# Side-chain changes in a minibinder against a DUF4262 protein

The target is a DUF4262 domain-containing protein from Pseudokineococcus.

Target sequence: MCELCPIDLSDIVEEHRQEVDADGFSIVHTTGGTSGYPLTYTVGLSRQDGQRDLLVSGAPVALSYLLVDRLARRVLAGEHFDAGDQLDDLGRVLMRFEPVSHPECAVILQAMYAEDGPPLPLLQVVWRDDHGRWPWEELDAGVDLVQT

Starting binder: NLEDLIYYLLQYMKDMTESGPSEASLDNVLSQLRDFAEEDDDVTEDDLEDLLDVLKRFFRFVRRYRRI

Co-folded model of the target and the binder:
């Protein structure tokens, strides 16, 4: 939604396609959708067999962008991420990958690569709050900042 | 070290989303990141260039996001 300023959807898709061609991936941010949650996700990583594009939900755009950018570059360098994998070597927090329940929320990804098929799956990146709890374990999990 | 540099970068990126992108500010921060990296043996040239690249990409992203 926020990335759909007066330029129509096809222009937005073309800009992302050019970035995928140049950089191997591109990053989309939206505050839209029925939930109103901010979403930041990659497009283009699914061109590698078995790799899902990455998504961060509910965090500020700067942190979300930095996370998915750094992880996507590790994918391009040959690393592979699956649901249930954990990382402790990026920042000072434990991160985990989970399937995205409603991949249709990644509208630009689906427009670029799903064609007439089912929505392409994504991996959500989650991390523990200041108390070592996952977001699904407590209502007050820190969603604004990665723990330092 | 690298973690401190990433934290500094993150704070600037957050400021950019709130205050808007500025070429002069970007150039200033890129220079500061290089200076910090030169003083820290733990930061490789590859690490620095990766962080500078993400900042440049984020600058372009924020400009696109804020167009009318």
């Amino acid at each position: 939604m926020c990335e759909l300023c007066p330029i129509d959807l096809s222009d937005i898709v073309e800009e992302h396609r050019q970035e995928v061609d140049a950089d191997g991936f591109s990053i989309v941010h939206t505050t839209g959708g029925t939930s109103g949650y901010p979403l930041t996700y990659t497009v283009g990583l699914s061109r590698q067999d078995g790799q899902r594009d990455l998504l961060v939900s509910g965090a500020p755009v700067a942190l979300s962008y930095l996370l998915v950018d750094r992880l996507a570059r590790r994918v391009l360098a040959g690393e592979h991420f699956d649901a249930g994998d954990q990382l402790d070597d990026l920042g000072r927090v434990l991160m985990r990958f989970e399937p995205v329940s409603h991949p249709e929320c990644a509208v630009i990804l689906q427009a670029m690569y799903a064609e007439d098929g089912p929505p392409l799956p994504l991996l959500q990146v989650v991390w523990r709050d200041d108390h070592g709890r996952w977001p699904w374990e407590e209502l007050d999990a820190g969603v604004d900042l990665v723990q330092t | 070290n690298l973690e401190d540099l990433i934290y500094y970068l993150l704070q600037y990126m957050k400021d950019m989303t709130e205050s808007g992108p500025s070429e002069a500010s970007l150039d200033n921060v890129l220079s500061q990141l290089r200076d910090f990296a030169e003083e820290d043996d733990d930061v490789t040239e590859d690490d620095l260039e990766d962080l500078l690249d993400v900042l440049k990409r984020f600058f372009r992203f924020v400009r696109r996001y804020r167009r009318i």

All structures and binding outcomes here come from computation, not from experiment.

## Binder helices 1 and 3

Leucine in place of binder Tyr7, methionine in place of Leu10 and alanine in place of Lys14 are together expected to lower affinity sharply. Leu10 rests against target Ala62 and Leu63, whereas methionine trades Ala62 for Leu66. Positions 7 and 14 make little contact, and no single change can be blamed.

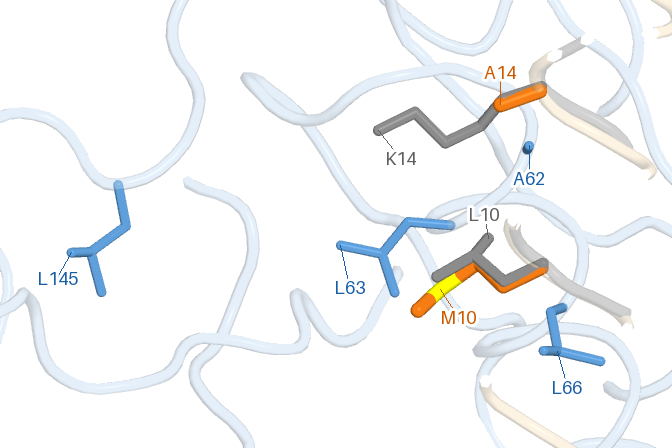
Methionine in place of Leu10 and alanine in place of Lys14 near target Ala62, Leu63 and Leu66, with old side chains gray, new ones orange and target residues blue. Dashes in these pictures mark polar contacts in a single prediction; the description keeps to bonds found in a majority of the models.

Once isoleucine is put in place of Arg57, the binder is predicted to grip far more loosely than the parent sequence. Arginine forms a salt bridge with target Asp69, despite lying near the positive Arg73. Isoleucine cannot pair with an acid, which may contribute, but the variant yields no reliable complex to inspect.

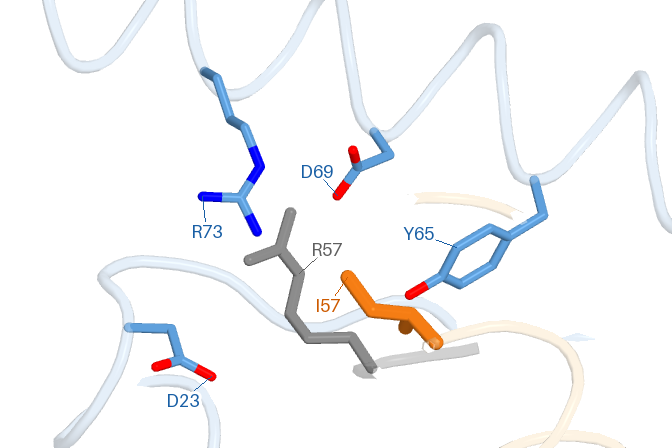
Isoleucine in place of Arg57, with target Asp23, Asp69 and Arg73.

With aspartate in place of Glu3, threonine in place of Phe61 and asparagine in place of Tyr65, the binder likely ranks far below the parent sequence. The binder shifts, and position 3 loses its salt bridge to target Arg92. Phe61 covers target His29, Val61 and Tyr65, but threonine reaches only the tyrosine, suggesting it is too small for this patch. Asn65 still meets target His29.

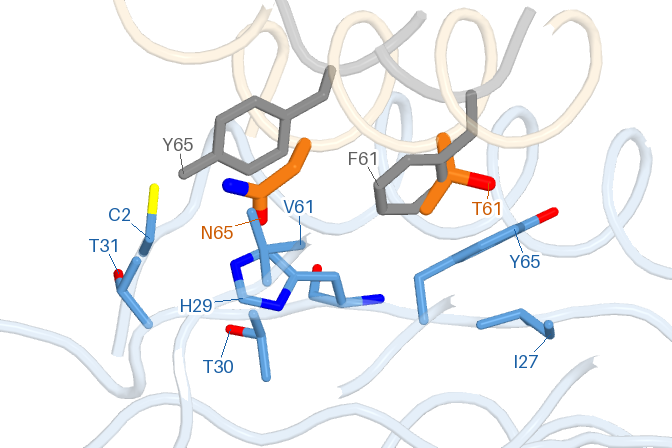
Threonine in place of Phe61 and asparagine in place of Tyr65, with target His29, Val61 and Tyr65.

Relative to the parent sequence, threonine in place of Val54 raises predicted affinity. Valine lies against target Leu66, while the similarly sized threonine hydrogen-bonds to target Asp69 and Arg73. Its hydroxyl probably suits this boundary between nonpolar and charged surface. Binder Asp53 also gains a salt bridge to target Arg73, and Arg57 a hydrogen bond to the target's Phe25 backbone. This variant becomes the parent sequence.

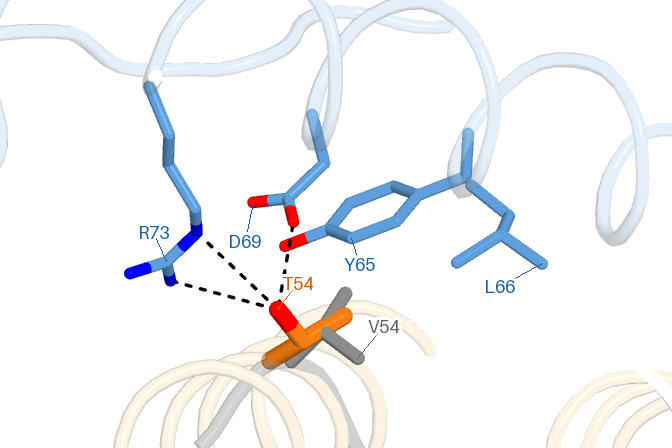
Threonine in place of Val54, with target Leu66, Asp69 and Arg73.

The next variant has proline in place of Leu51, leucine in place of Arg57 and lysine in place of Phe61; modelled binding drops steeply. No dependable complex emerges. Proline may disrupt helix 3, leucine forfeits the salt bridge Arg57 now makes with target Asp23, and lysine brings charge to a largely nonpolar patch.

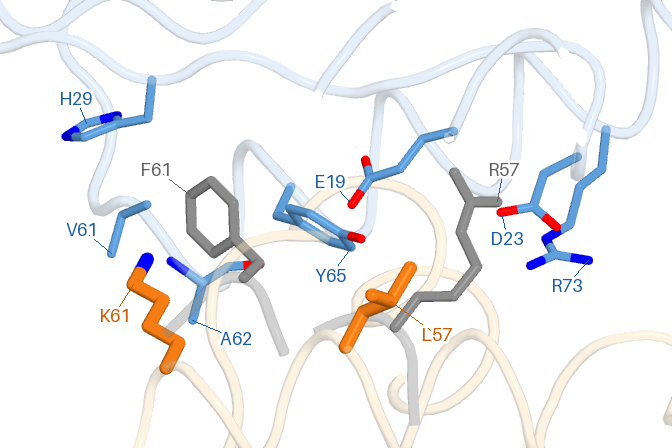
Leucine in place of Arg57 and lysine in place of Phe61, overlaid on the earlier pose, with target Asp23, His29, Val61 and Tyr65.

Threonine in place of binder Leu2, glutamine in place of Leu9 and serine in place of Leu10 are expected to reduce affinity greatly. Positions 2 and 9 are marginal contacts, but Leu10 spans target Ala62, Leu63 and Leu66. Serine only grazes Leu66, so lost hydrophobic burial is a plausible cause.

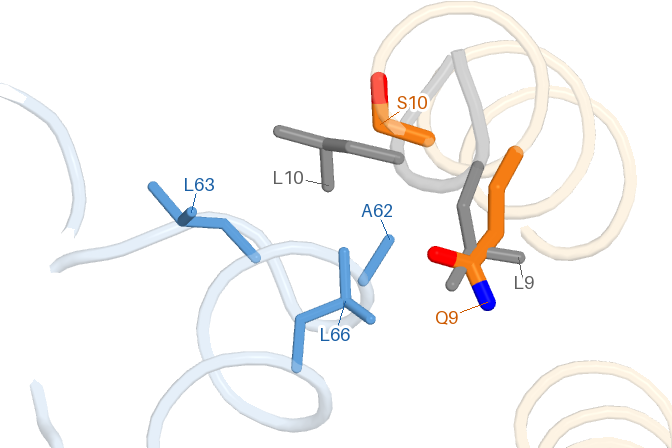
Serine in place of Leu10 and glutamine in place of Leu9, with target Ala62, Leu63 and Leu66.

Once aspartate stands in place of Glu3, leucine in place of Arg57 and lysine in place of Tyr65, the predicted grip is about that of the parent sequence, which is retained. Leu57 still lies against target Asp23 without arginine's polar bonds, and Lys65 only brushes target His29 and Thr31. New salt bridges, from binder Asp3 to target Arg92 and binder Arg60 to target Asp23, may compensate. Arginine is therefore not indispensable at 57, and lost charge alone may not explain the isoleucine result.

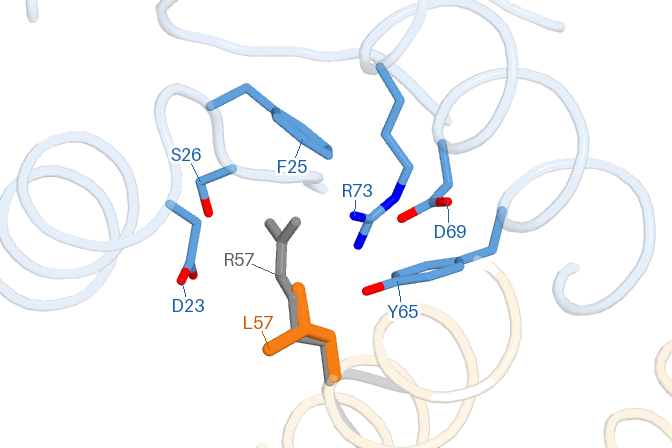
Leucine in place of Arg57, with target Asp23, Phe25 and Arg73.

With arginine in place of Glu3, valine in place of Phe58 and methionine in place of Tyr65, the binder likely ranks below the parent sequence. Val58 keeps target Ala62 and Tyr65 and adds Leu66, and Met65 keeps target His29. However, the binder shifts, with Arg3 meeting target Asp88 and Asp89 while binder Leu10 and Lys14 leave target Ala62. The new contacts apparently do not repay the lost packing.

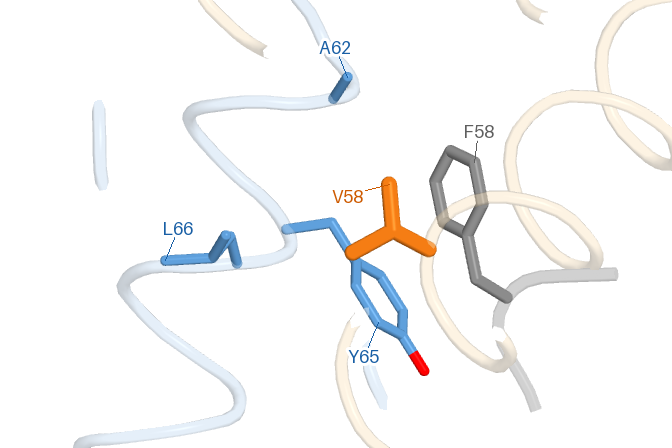
Valine in place of Phe58, with target Ala62, Tyr65 and Leu66.

## Binder helix 2

Against the parent sequence, glutamate in place of Ser25 lowers predicted affinity substantially. Neither residue holds a stable target contact, although binder Lys14 loses target Ala62 and Arg57 loses its backbone hydrogen bond. The contacts do not explain so large a drop.

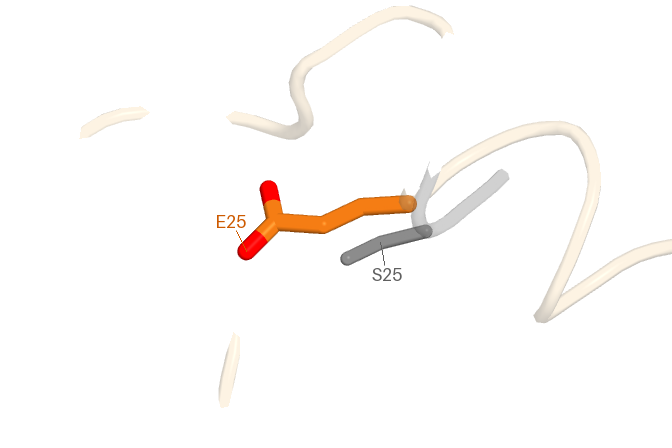
Glutamate in place of Ser25, with the old binder overlaid on the new pose and no target residue near enough to draw.

## Positions facing the target's helices and strand

Another variant has glycine in place of Asp53, methionine in place of Arg57 and methionine in place of Phe58; modelled binding falls heavily. The changes remove the partners of target Arg73 and Asp23 and the ring against target Ala62 and Tyr65, while glycine may weaken the helix. No trustworthy complex is available to separate these effects.

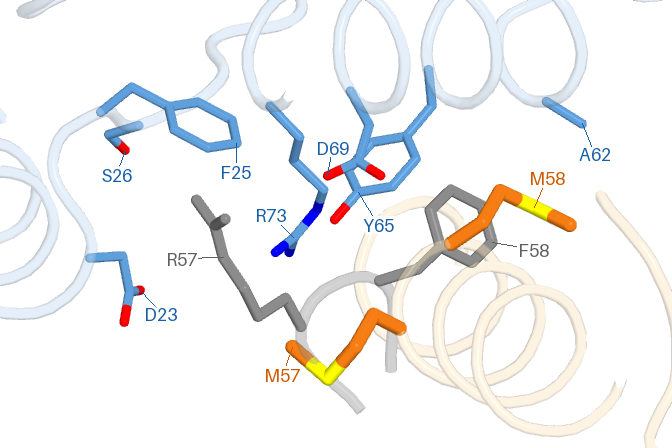
Methionine in place of both Arg57 and Phe58, with target Asp23, Ala62 and Tyr65.

Tyrosine in place of binder Leu9, phenylalanine in place of Leu10 and threonine in place of Phe58 are expected to weaken binding greatly. Tyr9 gains packing against target Leu66, and Thr58 keeps target Ala62 and Tyr65. The binder shifts, however: Phe10 meets target Leu63, Leu67 and Met95, leaving Ala62 and Leu66, and binder Met13, Lys14 and Thr17 lose contacts. Displacement of helix 1 may account for the loss.

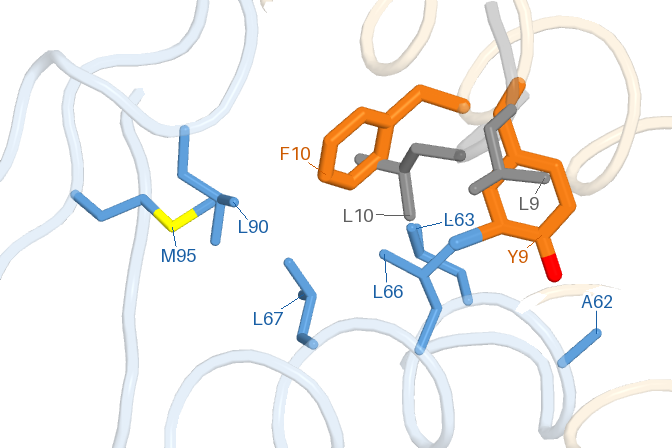
Phenylalanine in place of Leu10 and tyrosine in place of Leu9, with the old binder overlaid on the new pose, near target Leu63, Leu66, Leu67 and Met95.

Once valine is put in place of binder Tyr65, the variant is predicted to hold about as tightly as the parent sequence, and is not carried forward. Tyrosine leans on target His29, while the shorter valine makes no lasting contact. That aromatic contact seems to contribute little.

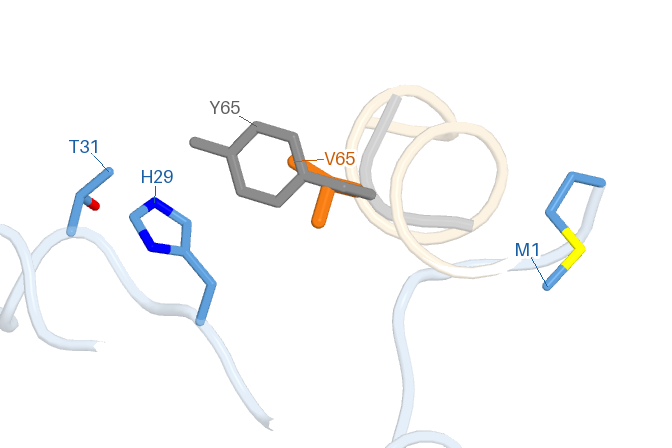
Valine in place of binder Tyr65, with target His29 and Thr31.

With aspartate in place of Glu3, leucine in place of Phe58 and glutamate in place of Arg64, the binder likely ranks below the parent sequence. Arg64 pairs with target Glu15 and Glu19, which would tend to repel glutamate, and Glu64 finds no partner. Leu58 keeps its neighbors and adds target Leu66, but the binder again shifts. Asp3 hydrogen-bonds to the target backbone at Gly91 and Arg92, while binder Leu10 leaves target Ala62.

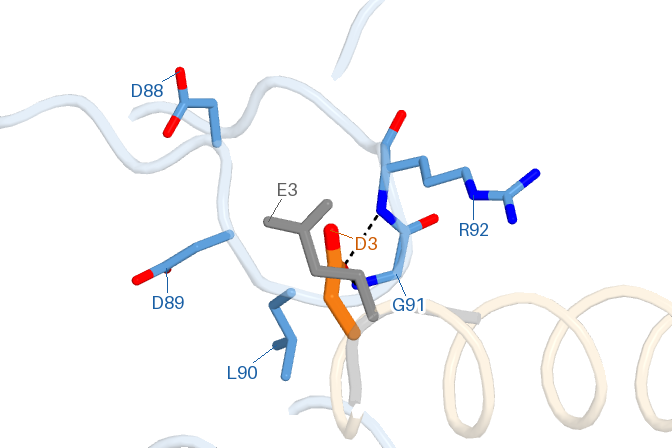
Aspartate in place of Glu3, with the old binder overlaid on the new pose, near target Asp89, Gly91 and Arg92.

Compared with the parent sequence, glutamine in place of Arg57, aspartate in place of Phe61 and phenylalanine in place of Tyr65 lower predicted affinity severely. No credible complex results. Glutamine cannot form a salt bridge with target Asp23, and burying aspartate against target Val61 and Tyr65 would probably be costly.

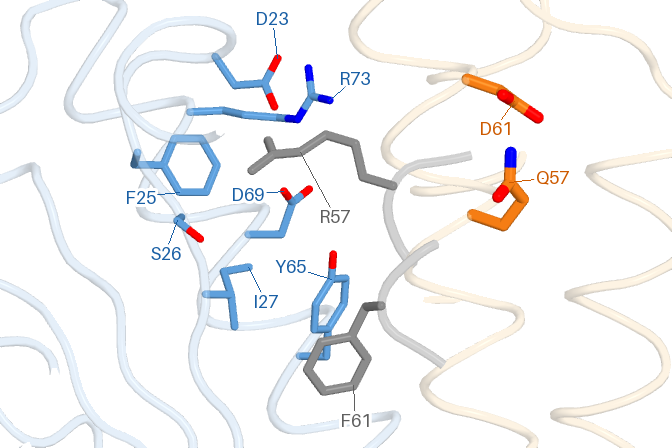
Glutamine in place of Arg57 and aspartate in place of Phe61, with target Asp23, Ile27 and Tyr65.

A further variant has leucine in place of Tyr7, glutamate in place of Asp35 and methionine in place of Tyr65; modelled binding rises. Positions 7 and 35 stay clear of the target, and methionine meets target His29 as tyrosine does, so the contacts leave the gain unexplained. Leu7 and Met65 each appear in an earlier, lower-ranked variant, suggesting that the accompanying changes matter. All three enter the parent sequence.

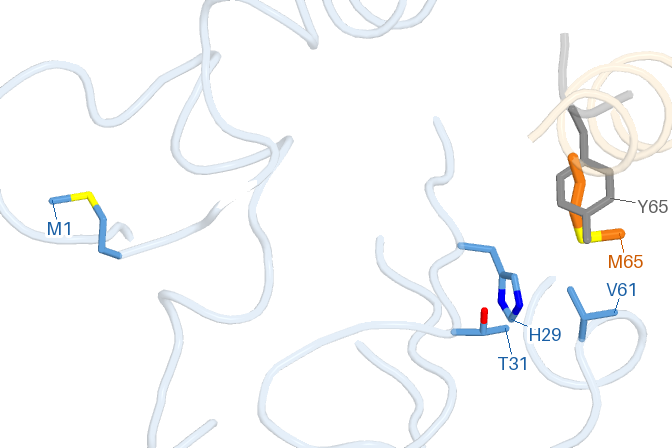
Methionine in place of binder Tyr65, with target His29 and Val61.

Phenylalanine in place of binder Leu9, asparagine in place of Arg57 and glutamate in place of Arg64 are expected to cut affinity sharply. Leu9 only skims target Leu66, but the arginines pair with target Asp23 and Glu19, respectively. Losing both while adding negative charge may be why no reliable complex appears.

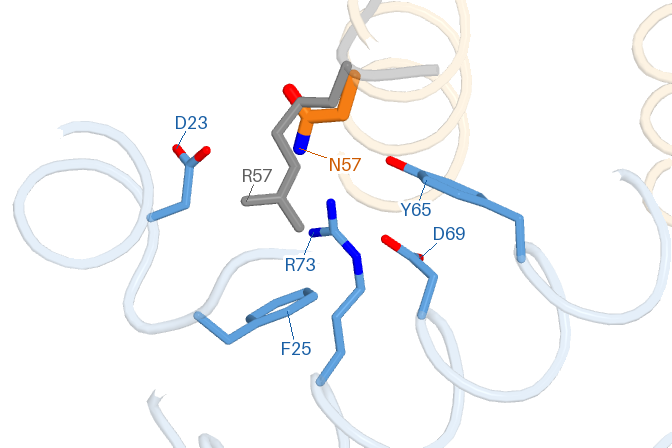
Asparagine in place of Arg57, with target Asp23, Phe25 and Asp69.

## Helix 1 and the interface margins

Once glycine stands in place of Leu7, tyrosine in place of Leu10 and alanine in place of Asp50, the predicted grip roughly matches that of the unchanged parent sequence, which stays. Position 7 remains out of contact, and salt bridges from binder positions 50 and 3 to target Arg73 and Arg92 disappear. Unlike the earlier replacements at 10, tyrosine keeps target Ala62, Leu63 and Leu66, suggesting that covering this patch matters more than residue identity.

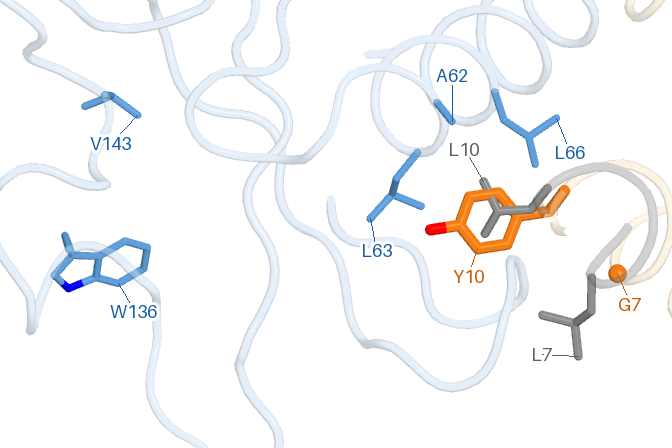
Tyrosine in place of Leu10 and glycine in place of Leu7, with target Ala62, Leu63 and Leu66.

With asparagine in place of Gln11, the binder likely ranks alongside the parent sequence, and the change is not kept. Neither amide engages the target consistently, so shortening it plausibly matters little.

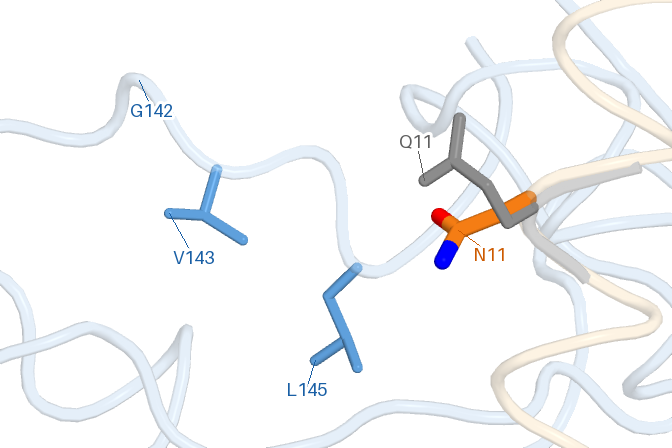
Asparagine in place of Gln11, with target Gly142, Val143 and Leu145.

Taking the parent sequence as baseline, serine in place of Asn1, asparagine in place of Asp53 and leucine in place of Ile68 raise predicted affinity. Position 1 stays off the target, while Leu68 gains a hydrophobic contact with target Ile7 that isoleucine lacks. Binder positions 53 and 54 lose their bonds to target Arg73, and Arg57 its salt bridge to target Asp23. The new packing may outweigh these losses, though no variant isolates it. All three changes are kept.

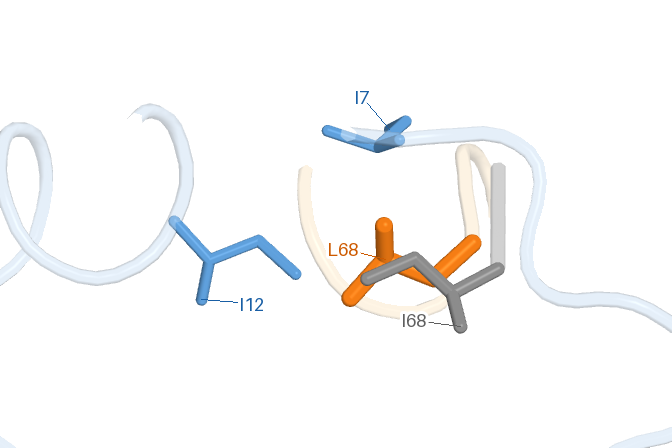
Leucine in place of Ile68, with target Ile7 and Ile12.

## The complete interface

This last variant is the best overall, with a confidently modelled interface and far stronger predicted binding than the start. It carries Ser1, Leu7, Glu35, Asn53, Thr54, Met65 and Leu68.

Final binder: SLEDLILYLLQYMKDMTESGPSEASLDNVLSQLREFAEEDDDVTEDDLEDLLNTLKRFFRFVRRMRRL

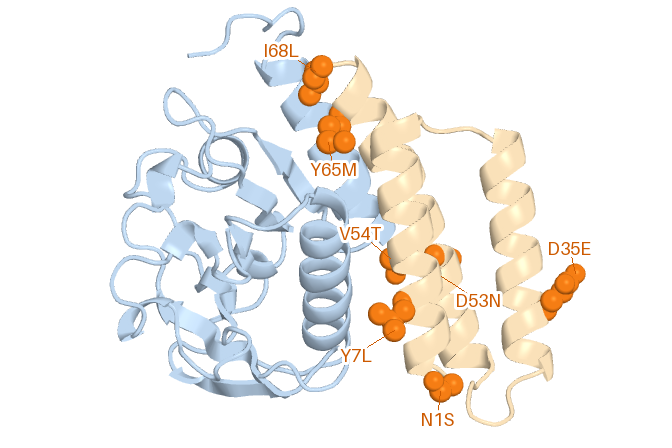
The final complex, with the target pale blue, the binder pale orange and side chains that differ from the start as orange spheres.

The predictions favor a hydrophobic center. Binder position 10 suits a bulky residue covering target Ala62, Leu63 and Leu66, flanked by Met13, Lys14 and Thr17. Phenylalanines at binder 58 and 61 surround target Tyr65, with Phe61 also reaching target Ile27, His29 and Val61. Every variant replacing either ring ranks lower, though always alongside other changes.

Around this center, the predictions favor threonine at binder 54, hydrogen-bonded to target Asp69, the only gain traced to a single change. Binder arginines at 57, 60, 64 and 67 complement target Asp69, Asp23, Glu19 and Glu15, although leucine at 57 is tolerated in one combination. Position 65 is permissive, and leucine at 68 adds contact with target Ile7.

The predictions argue against small or charged residues at binder 61, serine at 10, isoleucine at 57, glutamate at 25 or 64, and combinations that draw helix 1 away from target Ala62.